Designing a nanobody against TssD

The target is the type VI secretion system tube protein TssD from Rapidithrix thailandica: MSFLAQLSLEEEVYNVIHCTYHFEQDVDRNHKPSGIPRGGRITLLIEARGNSELLRWMVDPAHTKDGKITFFRRDEHARLFHLRFQKAYCIEYHEHFNHDSNVPMQIQLCISVQKMHAEKAAFENKWPVTL

The starting binder is a nanobody, numbered sequentially along its chain: QVQLVESGGGLVQPGGRLRLSCAASGFTSRSWDDQWYRQSPGTERELVAAILPTDTFADYGDSVKGRFTISRDNAKTTVYLEMNSLKPEDTATYYCSADDLSNDYWGRGTQVTVSS

This is the structural model for those sequences.
């Protein structure tokens, strides 16, 4: 299988090399849910664009961004899939430099989003409102 | 408001060519993607072609790859589908679609009929 993916953060677009997200929930001794689902973290490996906007976002703990990730999937049929998110904080930033290769420089991000939508499914973190 | 208007559909013989256009208005961002879908009666809607936000990559459904080309103009106001070597199996209503950060938008469709 192959796919193409791009990350849109406000007006900036990045090629995505790798993307994961997951949800989890505690269970009781009968293996039934015992809490609420946790999620809203997305880990991304993207191609660098030679600007400092992402690092600026990372170092500003109050700055959020809206965005989406668009995938072109070829599981059984070609299809387009969107993962949309709102109020995302950048909580992890790793940049790898390799000056001896033709491989584009890469950035690994982890983002934490308040809201996330994948097709019909939606998720929201109920973060406390600052008083 | 975002509006998508398709044109260029019609009746064509097998082996022929058509160019569909989708005029878009109301987008103010560079972070949208554009797609063409098609649907024949009694079938599910299928993705024909997509062009991602940076125009650096486009991809196609397997049945049209090598025959169809999606493109966008420099101002990103019009999306095209160039259809070559048309087959009777390409007969369908073709829909333009676009997605911004928040929403999906759809045109009303244009009919393409490939028949002798």
């Amino acid at each position: 299988m192959s796919f193409l993916a791009q990350l849109s953060l406000e007006e900036e677009v990045y090629n995505v090399i790798h993307c994961t997200y997951h949800f989890e929930q505690d269970v009781d001794r009968n293996h039934k849910p015992s809490g609420i689902p946790r999620g809203g973290r997305i880990t991304l490996l993207i191609e660098a664009r030679g600007n400092s906007e992402l690092l600026r976002w990372m170092v500003d703990p109050a700055h959020t961004k809206d965005g989406k990730i668009t995938f072109f999937r070829r599981d059984e049929h070609a299809r387009l899939f969107h993962l949309r998110f709102q109020k995302a904080y950048c909580i992890e930033y790793h940049e790898h430099f390799n000056h001896d290769s033709n491989v584009p420089m890469q950035i690994q991000l982890c983002i934490s989003v308040q809201k996330m939508h994948a097709e019909k499914a939606a998720f929201e973190n109920k973060w406390p409102v600052t008083l | 408001q975002v509006q998508l208007v398709e044109s260029g559909g019609g009746l064509v013989q097998p082996g022929g060519r058509l160019r569909l256009s989708c005029a878009a208005s109301g987008f103010t961002s560079r972070s949208w993607d554009d797609q063409w879908y098609r649907q024949s009666p009694g079938t599910e809607r299928e993705l024909v072609a997509a062009i991602l936000p940076t125009d650096t990559f486009a991809d196609y459904g397997d049945s049209v790859k090598g025959r169809f080309t999606i493109s966008r103009d420099n101002a990103k106001t019009t999306v095209y589908l160039e259809m070559n070597s048309l087959k009777p199996e390409d007969t369908a209503t073709y829909y333009c679609s676009a997605d911004d950060l928040s929403n999906d938008y759809w045109g009303r469709g244009t009919q393409v009929t490939v028949s002798s």

All structures and outcomes here are computed predictions, not measurements, and real binding may differ.

Do glutamine in place of Ser31, lysine in place of Gln35 and isoleucine in place of Ala50 weaken or strengthen the nanobody's binding? They are predicted to weaken it. The original residues, in CDR1 and CDR2, meet target Glu10, Leu80 and Phe72 respectively. The variant cannot be placed reliably, so the cause is unclear.

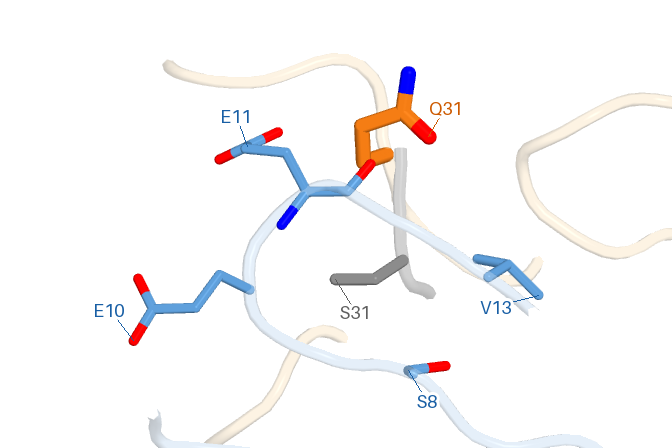
Glutamine (orange) in place of binder Ser31 (gray), with target Glu10 and Glu11 (blue). Dashes in these pictures mark polar contacts in a single prediction; the discussion ignores those that don't recur across predictions.

How should a binder with threonine in place of Asp33 and tyrosine in place of Asp104 rank against the running best? Below it, by prediction. No dependable structure emerges, but removing the salt bridges to target Lys68 and Arg84 is a plausible cost.

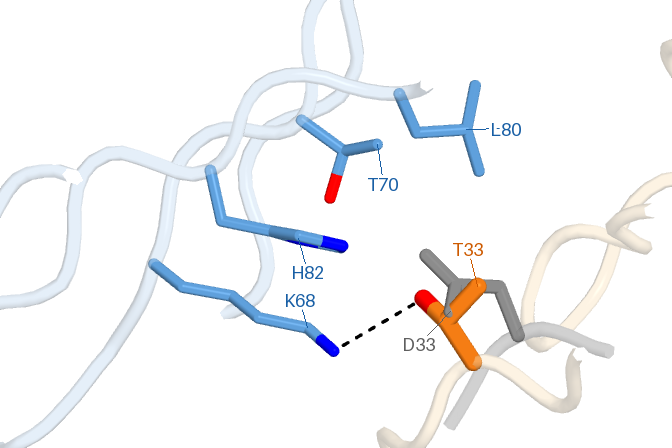
Threonine in place of binder Asp33, with target Lys68, Thr70 and His82.

Good or bad for the binder: asparagine in place of Phe57 and tyrosine in place of Ser102? Very good for predicted binding. In CDR2, Asn57 trades phenylalanine's contact with target Leu4 for contacts with Phe3 and Gln6 and a hydrogen bond to Asn15. In CDR3, where serine only grazes target Arg84, the longer Tyr102 rests against target Asp66 and hydrogen-bonds to it. Either change may be responsible, and both enter the running best.

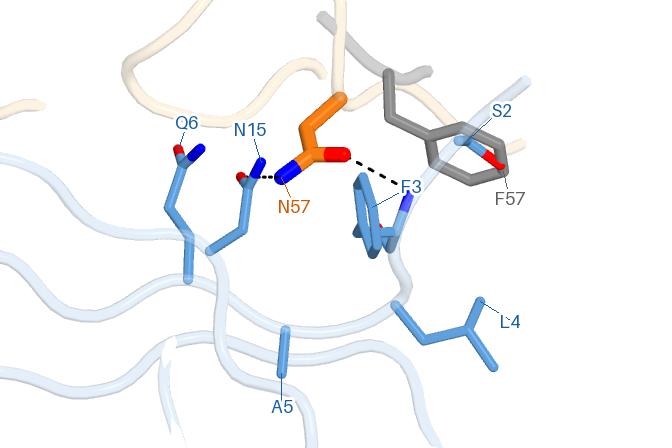
Asparagine in place of binder Phe57, with target Phe3, Leu4, Gln6 and Asn15.

If we give the binder lysine in place of Ser31, tyrosine in place of Asp59 and leucine in place of Asp104, do we lose affinity? Yes, predicted affinity falls. Tyr59 lies against target Leu4 and Phe72, but that apparently cannot repay the aspartates' lost salt bridges to target Arg74 and Arg84 and CDR1's lost hydrogen bonds to target Glu10 and Glu11.

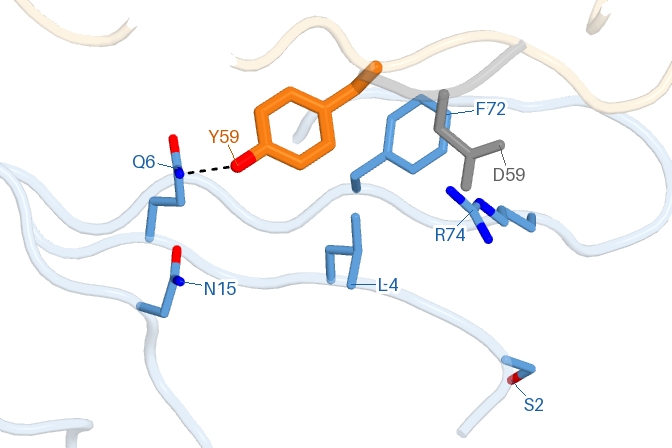
Tyrosine in place of binder Asp59, with target Leu4, Phe72 and Arg74.

What is the effect on the binder of phenylalanine in place of Ser29 and tryptophan in place of both Ser31 and Leu101? Modelled affinity decreases sharply. The serines hydrogen-bond to target Glu11 and Glu10, and the leucine nestles against target Asp66, Gly67 and Lys68. Large rings may not fit there, though the variant's placement is too uncertain to tell.

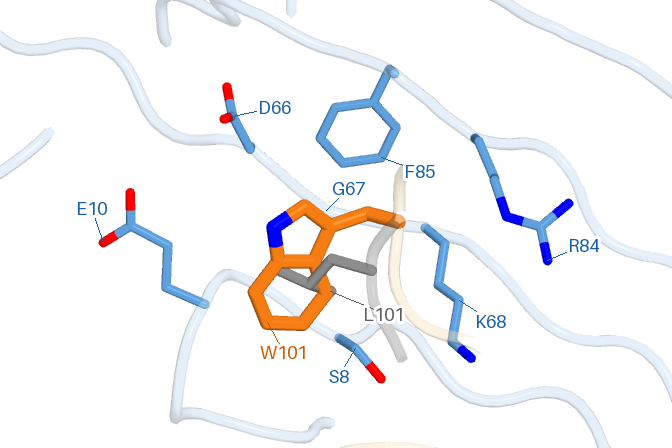
Tryptophan in place of binder Leu101, with target Asp66, Gly67 and Lys68.

How does binding shift, if at all, with arginine in place of Asp59, lysine in place of Tyr102 and isoleucine in place of Asp104 in the binder? It is predicted to shift far downward. Without a trustworthy structure, we can only infer that removing two salt bridges and bringing a positive charge toward target Arg74 is costly.

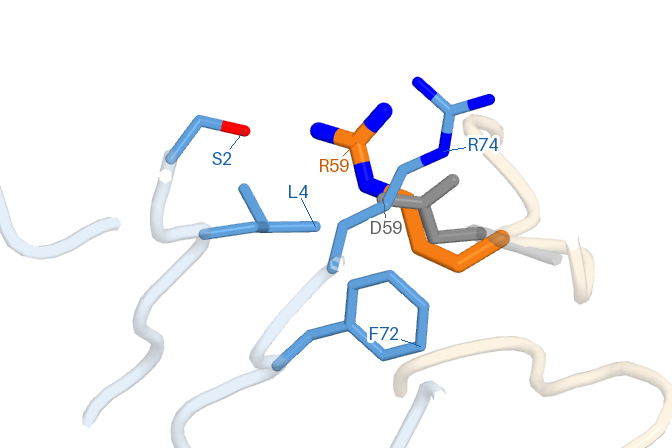
Arginine in place of binder Asp59, with target Phe72 and Arg74.

Do aspartate in place of Ser29 and isoleucine in place of Leu52 weaken or strengthen the binder's hold? They weaken it in the model. CDR1 loses its hydrogen bonds to target Glu10 and Glu11, perhaps because those acids repel aspartate. Ile52 keeps leucine's contact with target Gln6 but misses Ala5 and Thr70.

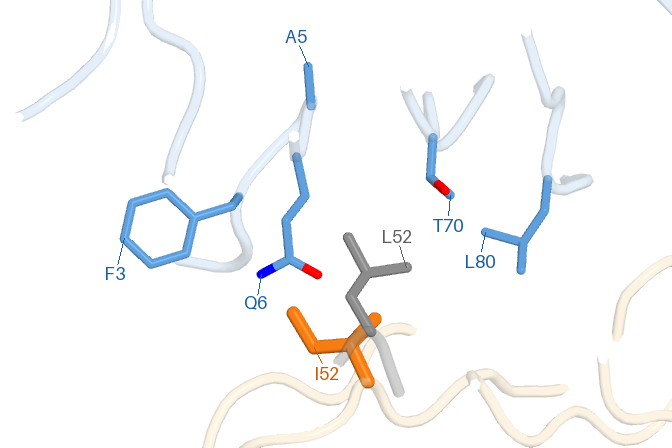
Isoleucine in place of binder Leu52, with target Ala5, Gln6 and Thr70.

Where does a binder with serine in place of Asp59 and tyrosine in place of Asp104 rank? Below the running best in predicted binding. Ser59 still touches target Phe72, and Tyr104 hydrogen-bonds to target His82. Neither neutral side chain can replace the salt bridges to target Arg74 and Arg84, which probably matters more.

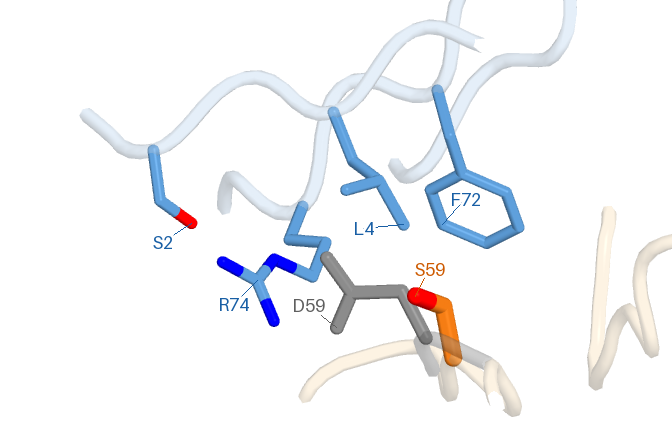
Serine in place of binder Asp59, with target Phe72 and Arg74.

Good or bad for the binder: serine in place of Asn57 and aspartate in place of Tyr102? Very bad for predicted binding. Ser57 hydrogen-bonds to target Gln6 but gives up Phe3 and Asn15. Asp102 loses tyrosine's hold on target Asp66, as might be expected of a shorter side chain sharing that residue's charge.

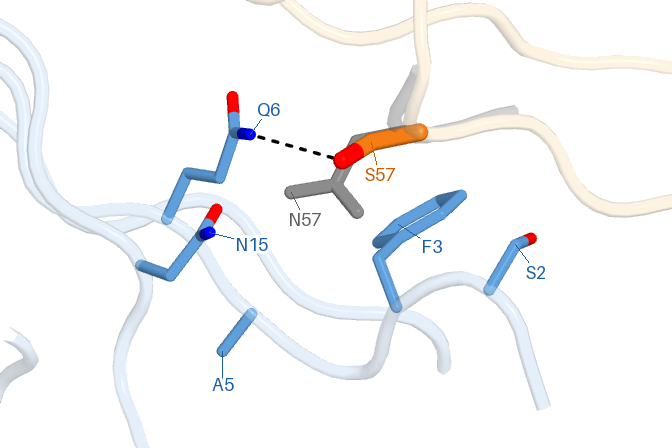
Serine in place of binder Asn57, with target Phe3, Gln6 and Asn15.

If the binder has glutamate in place of Pro53 and glutamine in place of Asp100, do we lose affinity? Yes, computed affinity falls. Glu53 stays against target Val13 and adds a backbone hydrogen bond to Gln6. However, Gln100 loses the backbone bond to target Arg84, and bonds from other binder residues to target Gln6, Glu10 and Glu11 disappear, suggesting that the loops shift.

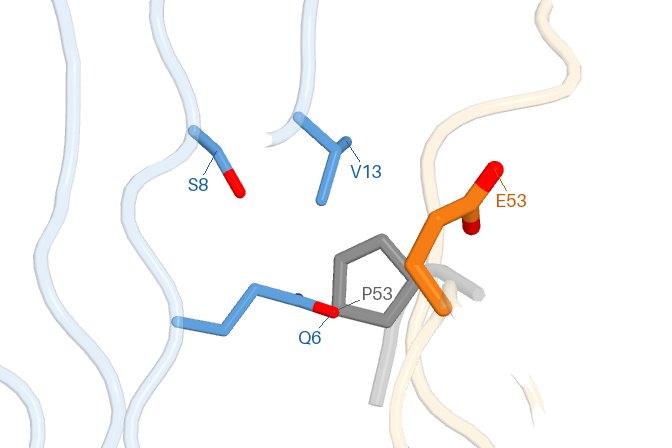
Glutamate in place of binder Pro53, with target Gln6 and Val13.

What do threonine in place of Ala58, serine in place of Asp99 and isoleucine in place of Leu101 do to the binder's affinity? Predicted affinity increases, and all three join the running best. Thr58 brushes target Ser2 and Phe72, where alanine has no lasting contact. Ser99 and Ile101 preserve the backbone hydrogen bonds to target Lys68 and Arg84, while shedding a hydrogen bond to His82 and a contact with Glu10. Binder Ser31 now leans on target Glu11. These small differences do not clearly explain the gain.

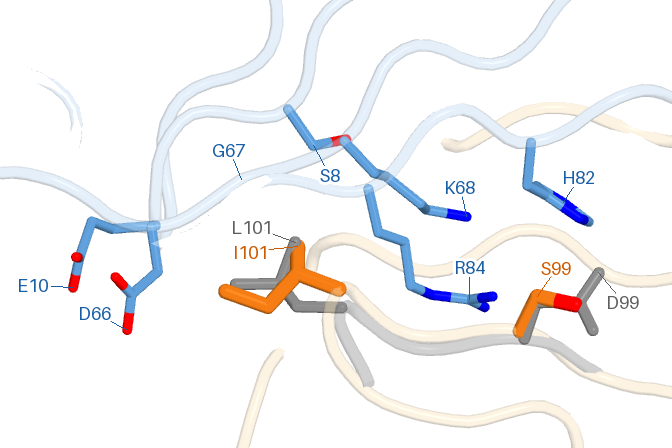
Isoleucine in place of binder Leu101 and serine in place of Asp99, with target Lys68, His82 and Arg84.

Does binding shift with glycine in place of Ser31 and leucine in place of Ala50 in the binder? It shifts downward in the model. Leu50 reaches target Phe72 as well as Leu80, and Gly31 makes a backbone hydrogen bond to target Lys68. Yet CDR1 lets go of target Glu11, possibly because glycine loosens the loop.

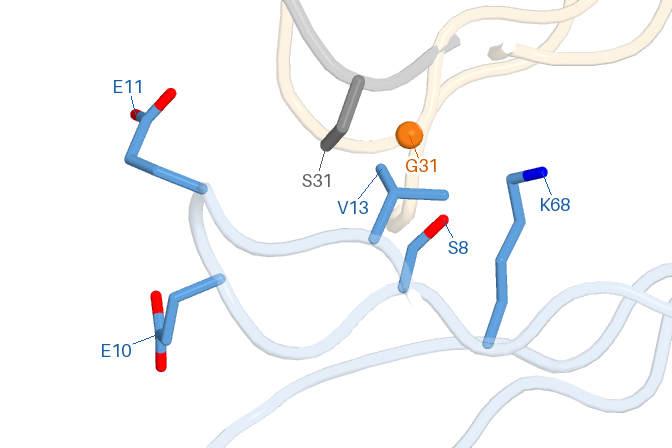
Glycine in place of binder Ser31, with target Glu11 and Lys68.

Do asparagine in place of Asp33, aspartate in place of Thr54 and glycine in place of Asp104 weaken or strengthen the nanobody's binding? They are expected to weaken it greatly. The changes remove acidic partners of target Lys68 and Arg84 and the threonine bonded to target Gln6. Any could matter, since this round yields no reliable arrangement.

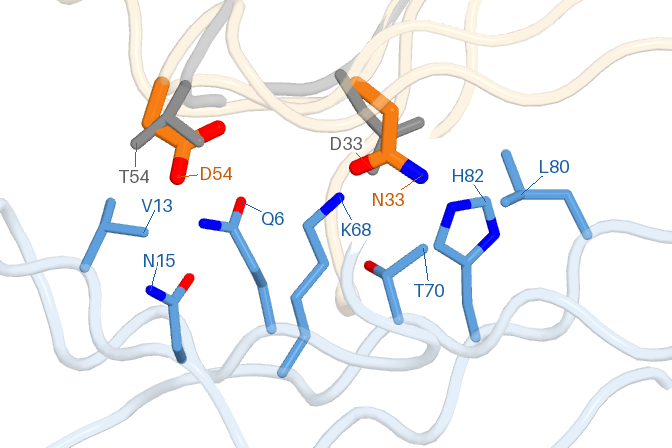
Asparagine in place of binder Asp33 and aspartate in place of Thr54, overlaid on the earlier design's pose, with target Gln6 and Lys68.

How does a binder with valine in place of both Asp33 and Leu52, and glycine in place of Pro53, rank? Below the running best in modelled binding. Val33 touches target Thr70 and His82 but cannot make aspartate's hydrogen bonds to them or its salt bridge to Lys68. The smaller Val52 and Gly53 lose target Thr70 and Val13 respectively, and CDR1 releases target Glu11.

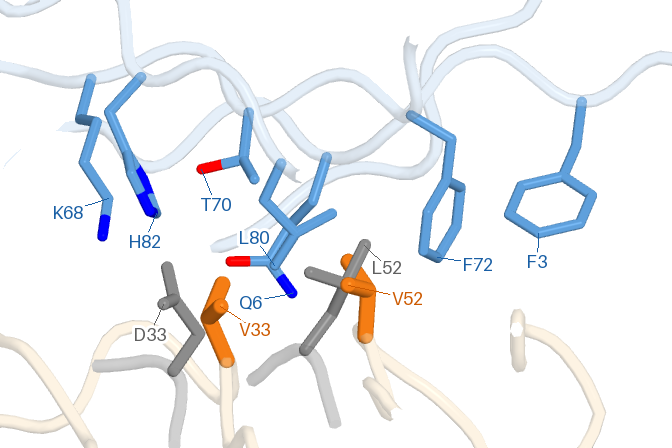
Valine in place of binder Asp33 and Leu52, with target Lys68, Thr70 and His82.

Good or bad for the binder: glutamate in place of Asp33 and phenylalanine in place of Ile101? Very bad, the model predicts. Glu33 keeps aspartate's polar bonds, while Phe101 exchanges target Asp66 for Ser8 and Glu10. Some contacts with target Glu11 and Phe3 vanish elsewhere. Extra bulk may displace the binder, but the contacts hardly explain so large a drop.

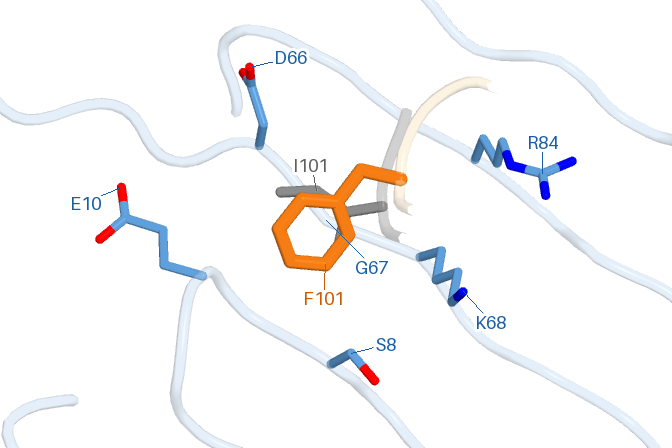
Phenylalanine in place of binder Ile101, with target Ser8, Glu10 and Asp66.

If we give the binder glutamine in place of Arg30 and isoleucine in place of both Leu52 and Thr56, do we lose affinity? Yes, expected affinity falls. Gln30 retains the backbone bond to target Glu11, but Ile56 loses a faint contact with target Met1 and Ser2. Ile52 again misses target Thr70, perhaps because it branches closer to the backbone than leucine. Binder Asp33 and Asn57 also lose hydrogen bonds to target His82 and Phe3.

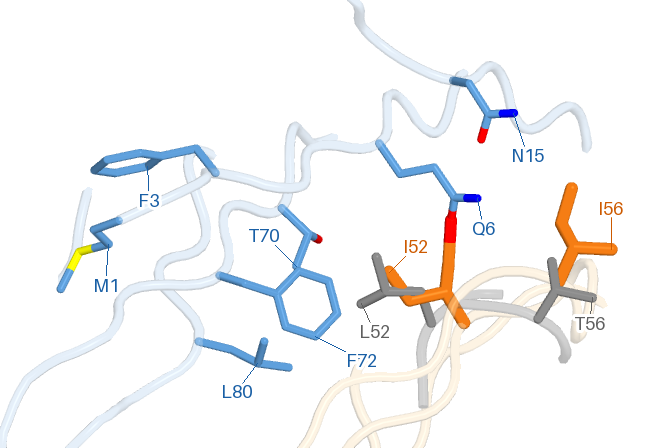
Isoleucine in place of binder Leu52 and Thr56, with target Met1, Gln6 and Thr70.

The overall best, predicted to bind far better than the start, carries Asn57, Thr58, Ser99, Ile101 and Tyr102, and its interface is modelled with moderate confidence: QVQLVESGGGLVQPGGRLRLSCAASGFTSRSWDDQWYRQSPGTERELVAAILPTDTNTDYGDSVKGRFTISRDNAKTTVYLEMNSLKPEDTATYYCSASDIYNDYWGRGTQVTVSS

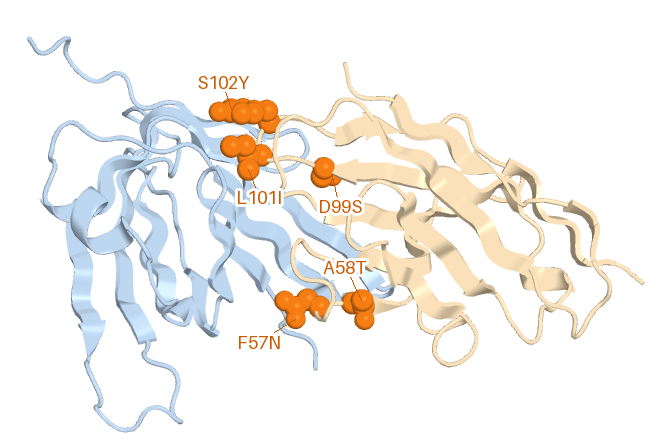
The final complex, with the target pale blue, the binder pale orange and side chains that differ from the start as orange spheres.

The predictions favor a binder that meets the target's positive charges with aspartates: Asp33 for target Lys68, Asp59 and Asp62 for target Arg74, and Asp104 for target Arg84. They also favor polar Asn57 beside target Phe3 together with aromatic, hydrogen-bonding Tyr102 at target Asp66. Medium-sized aliphatic side chains supply packing, with Leu52 on target Gln6, Thr70 and Phe72, and Ile101 on target Asp66 through Lys68. Small serines at binder positions 29 and 31 meet target Glu11, while CDR3 makes backbone hydrogen bonds to target Lys68 and Arg84.

The predictions disfavor variants that remove the charge at binder positions 33, 59 or 104, put large rings at 29, 31 or 101, use isoleucine or valine at 52, or place a charge at 102. Because every round combines changes, each preference for a single position remains an inference.